Target, peptide methionine sulfoxide reductase MsrB: MTQDAHSLDSAHDIPSDSSTVSSSDSTTNYKTLSDENWKAKLSAEEYRVLRRQGTERPYTGVYEQFWEAGTYVCKGCGAELFRSETKFDAGCGWPSFYEGIASDRIREIKDYSHGMIRIEARCARCDGHLGHVFDDGPKPTGLRYCINSVSLGFMKAEE

Starting binder, a nanobody: QVQLVESGGGLVQAGGSLRLSCAASGRTIVVGTMGWFRQAPGKEREFVAAINLLGGSTYYADSVKGRFTISRDNAKNTVYLQMNSLKPEDTAVYYCAATFSTNPKGLTPEFAYYWGQGTQVTVSS

Structure prediction before any mutation:
């Protein structure tokens, strides 16, 4: 073999086979990437929403009326955030979920803007802005994660 | 999880053509970007081409513009690289890669979250 490319991460000559620990967390510390790095990697609208706390217009996002089975991920860093099974039609113009995929994947932060308290949802890995959390959701959690489609990627379930 | 498998590589004479395929299986990316990198012996891995899986916008390295065409077949979860007018300097292992951003220019090694195993392309003079 002229190159040791059995896998590059899965590479053959990963300069450290143990560098499979070069998962995106170990190789890329998403919380320390500069704003200029994010601006270069994301589309303008992705950057505006994920990094500058923008909000997409209601009823315009690709996931608002999207019901395929699968997993929603952070568009910025690929971390898994929501399962399709928790998505519901809240009628609010943004995709809505009643529960995150795991307890440590969504960071919730009090947001005092506009003279009221809302709970901002951020990706726990890269701190990208996702949307807001409300307590008017359905059982079992009573929560509604109201999320910008622009902040999400989607992986379709294996058939 | 997401598995990317390249095919279509081989030996071809200069001026010839090859079509590479990258089939995604397991969980598949619906919204995002897929594309191709290549690595020649002794060189760093370099970007070749990328396509936005939803909107279809594309981006090409200058060295391949006009000769290579990236396309997708979402029903087959497959991305293609049509390589025409091949040159010996196109000789490399070609890797399929994928990410979730819809900016084709943002497909970089740091932001490519899934990689295929590579397929060899050899262009003889």
């Amino acid at each position: 073999m002229t190159q040791d490319a059995h896998s590059l991460d899965s590479a053959h000559d990963i300069p450290s086979d143990s560098s499979t620990v070069s998962s995106s967390d170990s190789t890329t510390n998403y919380k320390t990437l500069s704003d200029e790095n994010w601006k270069a990697k994301l589309s303008a609208e992705e950057y505006r929403v994920l990094r500058r706390q923008g909000t997409e217009r209601p009823y315009t996002g690709v996931y608002e009326q999207f019901w395929e089975a699968g997993t929603y991920v952070c568009k910025g860093c690929g971390a898994e955030l929501f399962r399709s099974e928790t998505k519901f039609d809240a009628g609010c113009g943004w995709p809505s979920f009643y529960e995150g995929i795991a307890s440590d994947r969504i960071r919730e932060i009090k947001d005092y803007s506009h003279g009221m308290i809302r709970i901002e949802a951020r990706c726990a890995r890269c701190d990208g802005h996702l949307g807001h959390v409300f307590d008017d959701g359905p059982k079992p959690t009573g929560l509604r994660y109201c999320i910008n489609s622009v902040s999400l990627g989607f992986m379709k379930a294996e058939e | 999880q997401v598995q990317l498998v390249e095919s279509g590589g081989g030996l071809v004479q200069a001026g010839g053509s090859l079509r590479l395929s990258c089939a995604a299986s397991g969980r598949t990316i619906v919204v995002g970007t897929m594309g191709w990198f290549r690595q020649a012996p002794g060189k760093e891995r370099e970007f070749v081409a990328a396509i936005n899986l939803l909107g279809g916008s594309t981006y090409y390295a200058d060295s391949v513009k006009g000769r290579f065409t990236i396309s997708r077949d979402n029903a087959k979860n497959t991305v293609y690289l049509q390589m025409n007018s091949l040159k010996p300097e196109d000789t490399a292992v070609y890797y399929c890669a994928a990410t979730f951003s819809t900016n084709p220019k943002g497909l970089t090694p740091e932001f490519a979250y899934y990689w295929g195993q590579g397929t060899q392309v050899t262009v003889s003079s």

The site combines a helical region of the target around Lys41 and Glu46 with a strand surface that includes Val73, Phe154 and Met155. The nanobody's CDR1 runs alongside that strand surface, while its CDR3 spans both regions. Numbering is sequential along each chain, with no antibody scheme, and substitutions always refer to the binder. All structures and binding effects here are computed, not measured.

## Design 1

Q: What does S101R do in CDR3?

A: It ranks worse than the starting design, which remains the current lead. Ser101 hydrogen-bonds to the target's Glu46 and Lys41 backbone, whereas the variant cannot be placed reliably. Arginine could pair with glutamate in principle, but may be too long here.

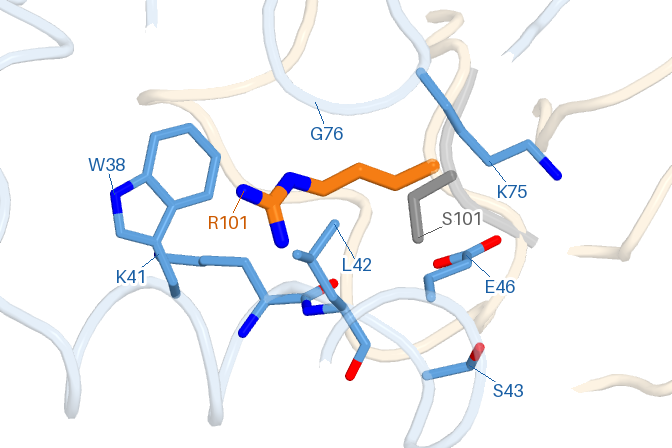
S101R laid onto the earlier pose, with the old side chain gray, the new one orange and target residues, including Lys41 and Glu46, blue. These views use one predicted model apiece and draw its polar contacts as dashes; some don't hold up in repeat predictions, and the text doesn't count them.

## Design 2

Q: How does G26A/T102K fare?

A: The pair is inferior by the score and yields no dependable pose. Gly26 in CDR1 only grazes the target, but Thr102 in CDR3 holds the target's Glu46 through both backbone and side chain. Losing that hydroxyl is a plausible cause, though the substitutions are not separated.

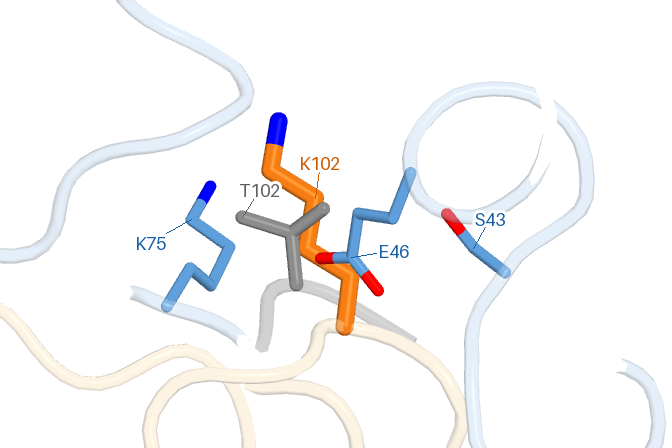
T102K beside the target's Ser43, Glu46 and Lys75.

## Design 3

Q: What follows from S101F/T102I/G106L?

A: This set is expected to hurt, and its position on the target is uncertain. It removes both binder hydroxyls that bond to the target's Glu46, probably leaving that charge among hydrophobic groups. Gly106 has little contact to lose.

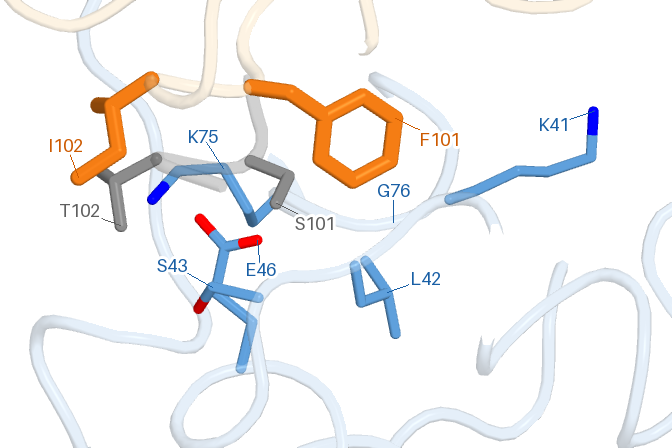
S101F and T102I near the target's Lys41, Leu42 and Glu46.

## Design 4

Q: What is the effect of Y113P in CDR3?

A: It ranks better and becomes the current lead. Tyr113 hydrogen-bonds to the target's Tyr30 and Gly76 backbone and rests against Tyr30, Cys77 and Gly78. Proline merely brushes the target's Ser23, and the pose shifts. These contacts do not explain the gain, though proline may favor a useful loop shape.

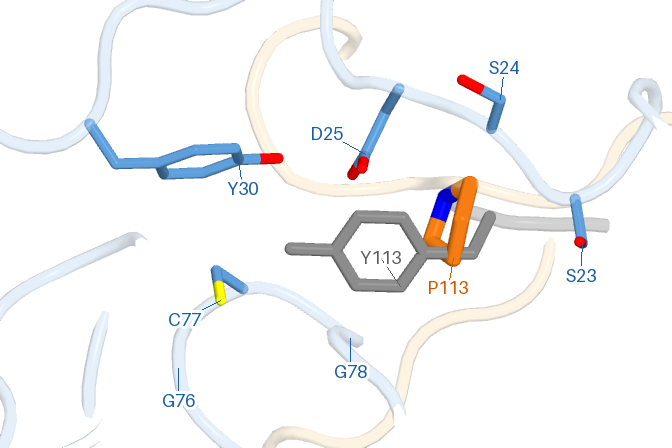
Y113P with the target's Ser23, Tyr30, Gly76 and Cys77.

## Design 5

Q: How does S101Y compare with the current lead?

A: It is far inferior by the score. The serine's hydrogen bond to the target's Glu46 gives way to a complex with no settled arrangement. Tyrosine also has a hydroxyl, but carries it much farther from the backbone, suggesting that size and reach matter.

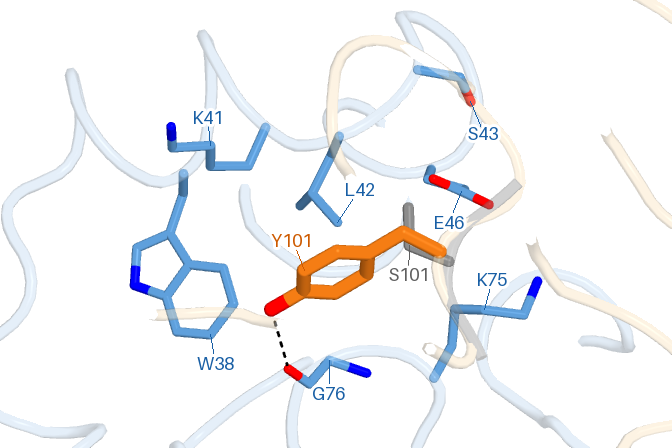
S101Y near the target's Lys41, Glu46 and Lys75.

## Design 6

Q: What happens with T28R/F100Y/P109N?

A: The design ranks far worse, with no trustworthy pose. In the current lead, Thr28 pairs backbones with the target's Lys156, Phe100 lies against its Val73, Lys75, Gly78, Gly153 and Met155, and Pro109 is peripheral. A hydroxyl may suit that largely nonpolar patch poorly, but any of the three could be responsible.

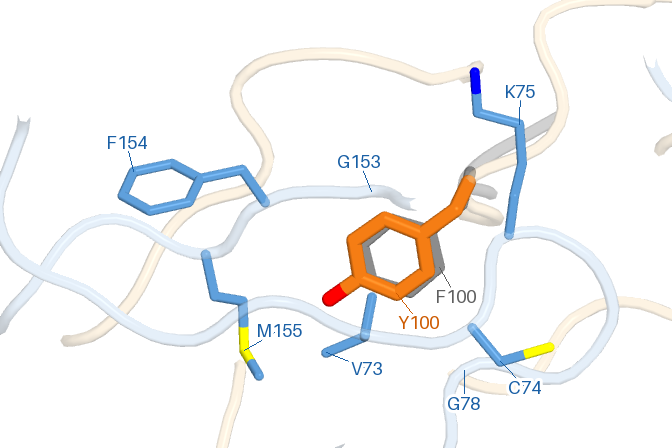
F100Y among the target's Val73, Lys75, Gly153 and Met155.

## Design 7

Q: Where does S101D/P109L rank?

A: Far worse, and no clear binding mode emerges. Pro109 scarcely reaches the target, while Ser101 bonds to its Glu46. Aspartate would put one negative charge beside another, making it the likelier, though unproven, cause.

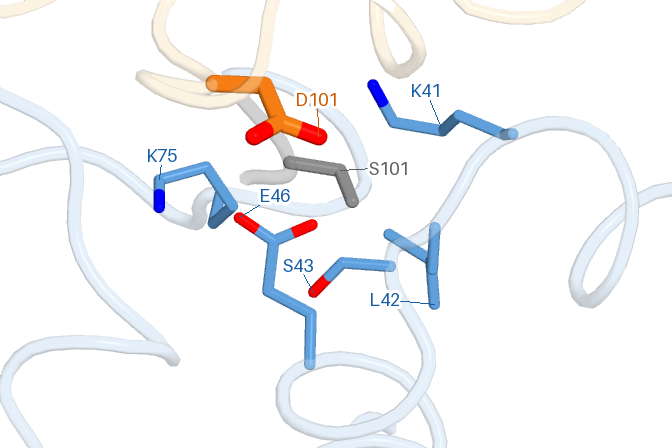
S101D beside the target's Lys41, Glu46 and Lys75.

## Design 8

Q: What comes of F100W/E110D?

A: The pair is superior by the score and is carried forward. In a shifted pose, Trp100 keeps most of the phenylalanine's contacts, trading the target's Gly78 for Phe154. Its larger ring may cover this patch more fully. Asp110 makes a salt bridge to the target's Lys41, where Glu110 has a backbone hydrogen bond to Tyr30. The binder's Val30 loses its packing against Phe154. Neither substitution can be credited alone.

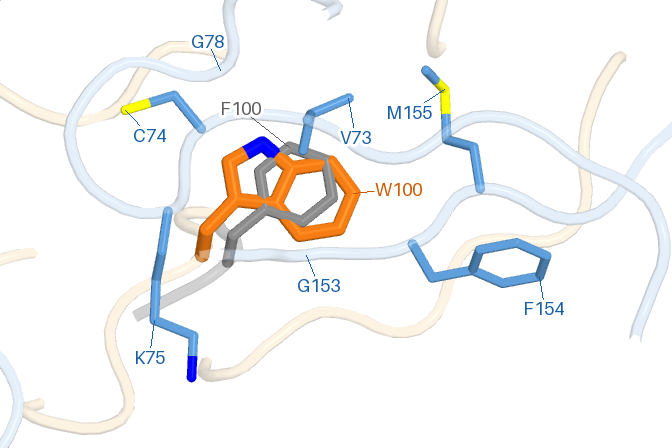
F100W with the target's Val73, Lys75, Phe154 and Met155.

## Design 9

Q: What does V30I do in CDR1?

A: It ranks about level, so the current lead stays. Valine only skims the target's Phe154, while the larger isoleucine settles against it as the pose shifts. The added hydrophobic contact brings no clear predicted benefit by itself.

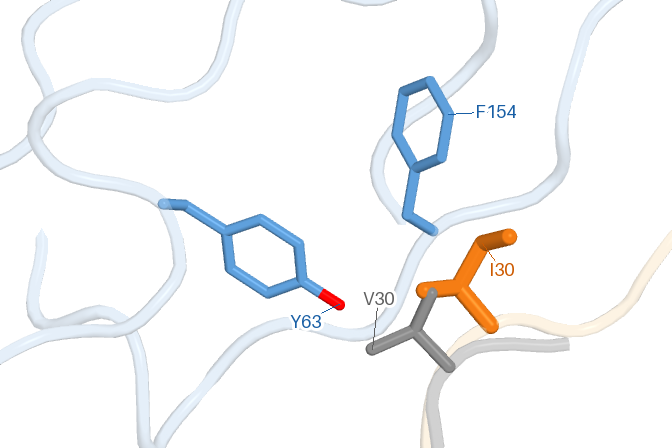
V30I near the target's Tyr63 and Phe154.

## Design 10

Q: How does V30I/P104I/P113E fare?

A: It is expected to help and becomes the current lead. Ile30 both rests on the target's Phe154 and pairs with its backbone. Position 104 has no lasting target contact before or after. Glu113 replaces the proline's backbone bond to the target's Ser26 with a salt bridge to Lys41.

The pose shifts, the binder's Asp110 loses its own bridge to Lys41, and its Phe111 moves its backbone bond from the target's Tyr30 to Lys41. Since V30I alone is neutral, the gain probably needs at least one of the other substitutions.

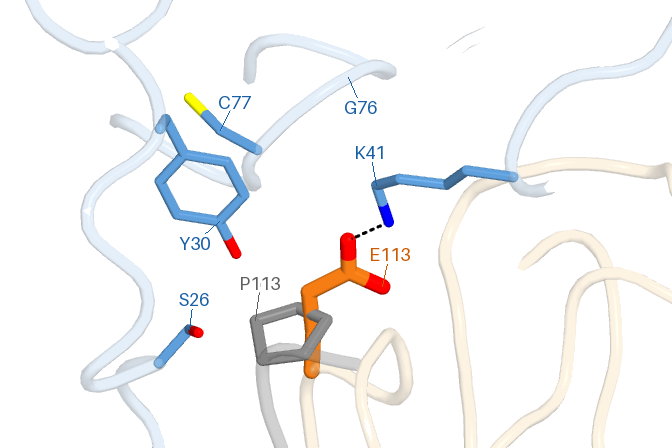
P113E with the target's Ser26, Tyr30 and Lys41.

## Design 11

Q: What is the result of N103Y/D110E/Y114K?

A: These substitutions rank far worse. Asn103 hydrogen-bonds to the target backbone at Ala40 and Leu42, while tyrosine offers only packing there. Position 110 stays marginal, and Lys114 gains a salt bridge to the target's Asp25 in a shifted pose. The lost hydrogen bonds may outweigh that new charge pair.

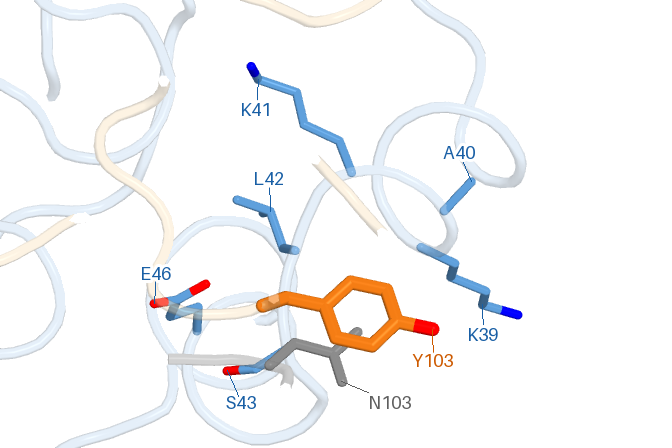
N103Y against the target's Ala40, Leu42 and Ser43.

## Design 12

Q: What does I30V/W100F/E113D change?

A: The design is inferior by the score. Val30 keeps its contacts with the target's Phe154, and Asp113 still bridges to Lys41. As the pose shifts, Phe100 gains the target's Gly78 but lacks tryptophan's contacts with Gly153 and Phe154. Three smaller side chains may fit less snugly, with their separate shares unknown.

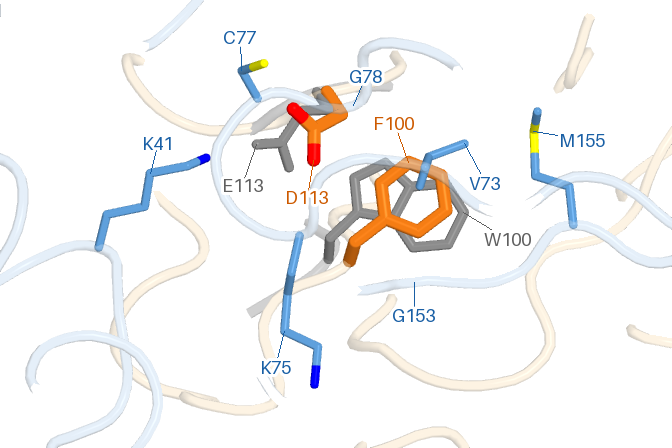
W100F and E113D with the target's Lys41, Val73 and Met155.

## Design 13

Q: What about Y114R, at the end of CDR3?

A: It is expected to hurt. Tyr114 lies only lightly against the target's Ser24 and Met155, whereas arginine bonds to the Ser24 backbone and forms a salt bridge with Asp25. However, the pose shifts, and the binder's Trp100 swaps the target's Phe154 for Gly78. New contacts at the rim may come at the expense of the central fit.

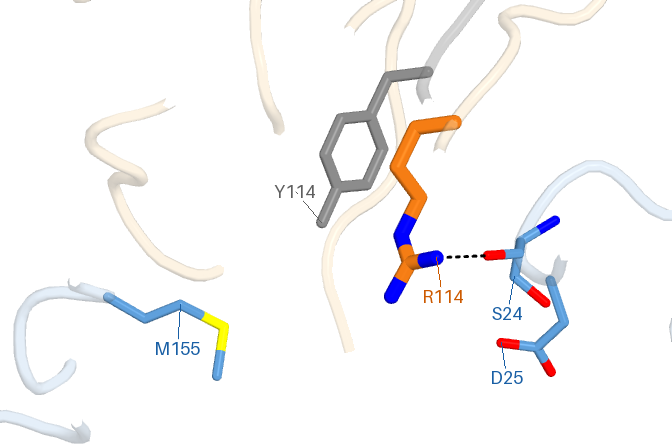
Y114R with the target's Ser24, Asp25 and Met155.

## Design 14

Q: How does W100F/N103Y/F111A compare?

A: It ranks far worse. In a shifted pose, Phe100 misses the target's Phe154, and Tyr103 lacks the asparagine's bonds to the target backbone. Phe111 covers the target's Asn37, Ala40 and Lys41 and bonds to Lys41 through its backbone, while alanine hardly reaches Lys41. All three losses could contribute.

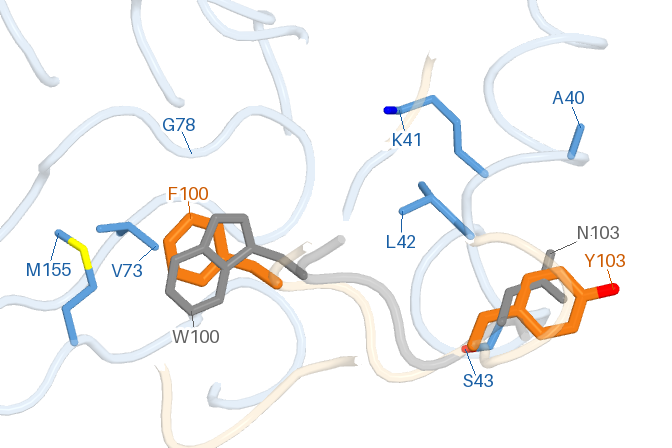
W100F and N103Y with the target's Ala40, Leu42, Val73 and Met155.

## Design 15

Q: What does F111L do?

A: The score is essentially unchanged, and the current lead is kept. Leucine gives up the target's Asn37 and Ala40 but reaches Leu33, while retaining both the packing and the backbone bond at Lys41. A sizeable hydrophobic side chain seems sufficient here, aromatic or not.

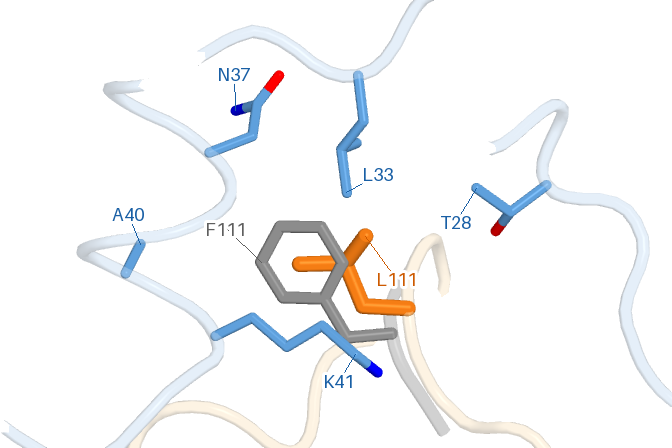
F111L with the target's Leu33, Asn37, Ala40 and Lys41.

## Design 16

Q: What follows from T102V/Y114Q?

A: The pair is far inferior by the score and has no well-defined pose. Valine resembles threonine in shape but lacks the hydroxyl that bonds to the target's Glu46. Tyr114 makes little contact, which points toward position 102 without excluding a role for the glutamine.

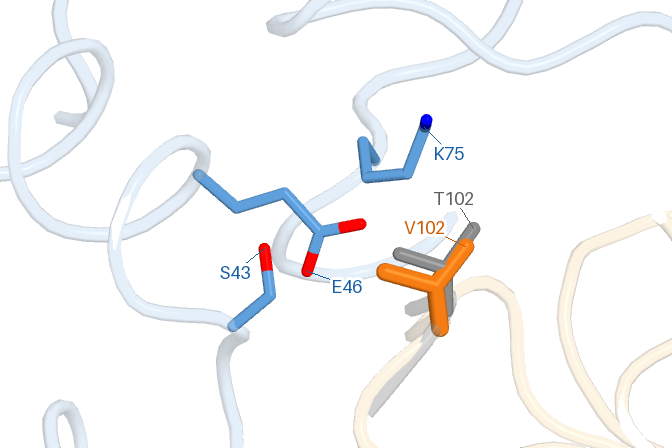
T102V laid onto the earlier pose, beside the target's Ser43, Glu46 and Lys75.

## Design 17

Q: How does T102V/N103A/Y114F fare?

A: It ranks far worse, and its placement is unreliable. The lightly engaged position 114 keeps an aromatic ring, but the binder loses the polar groups facing the target's Glu46 and its Ala40 and Leu42 backbone. Their combined loss is the likely cause.

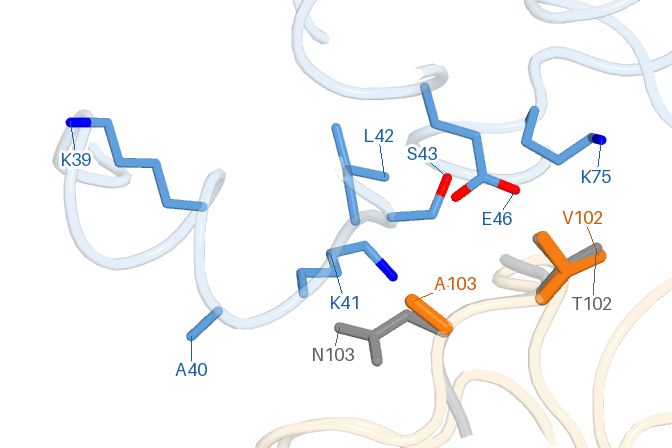
N103A and T102V laid onto the earlier pose, near the target's Ala40, Leu42 and Glu46.

## The overall best

Design 10 is the best overall, carrying V30I/F100W/P104I/E110D/Y113E relative to the start. It ranks far better than the starting design, and its predicted interface is moderately confident.

Final sequence: QVQLVESGGGLVQAGGSLRLSCAASGRTIIVGTMGWFRQAPGKEREFVAAINLLGGSTYYADSVKGRFTISRDNAKNTVYLQMNSLKPEDTAVYYCAATWSTNIKGLTPDFAEYWGQGTQVTVSS

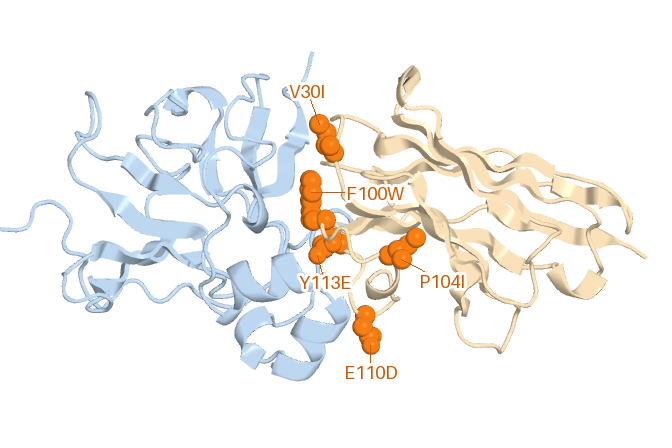
The whole final complex, with the target pale blue, the binder pale orange and side chains that differ from the start as orange spheres.

## What the target wants

The predictions favor a compact polar run of Ser101, Thr102 and Asn103 in the binder, bonding to the target's Glu46 and its backbone from Ala40 to Leu42. Every design altering this run ranks worse, although only position 101 is changed alone.

On the strand surface, they favor a large aromatic at binder position 100, with tryptophan in the best design covering the target's Val73, Lys75, Phe154 and Met155. The binder's Thr28 and Ile30 add backbone pairing with the target's Lys156 and Phe154. Around the target's Lys41, the favored arrangement has phenylalanine or leucine at binder position 111 and an acidic side chain at 113, glutamate in the best design.

The predictions argue against bulk or charge at binder position 101, against removing the hydrogen-bonding groups at 102 and 103, and against a positive residue at 114, even though it gains a salt bridge.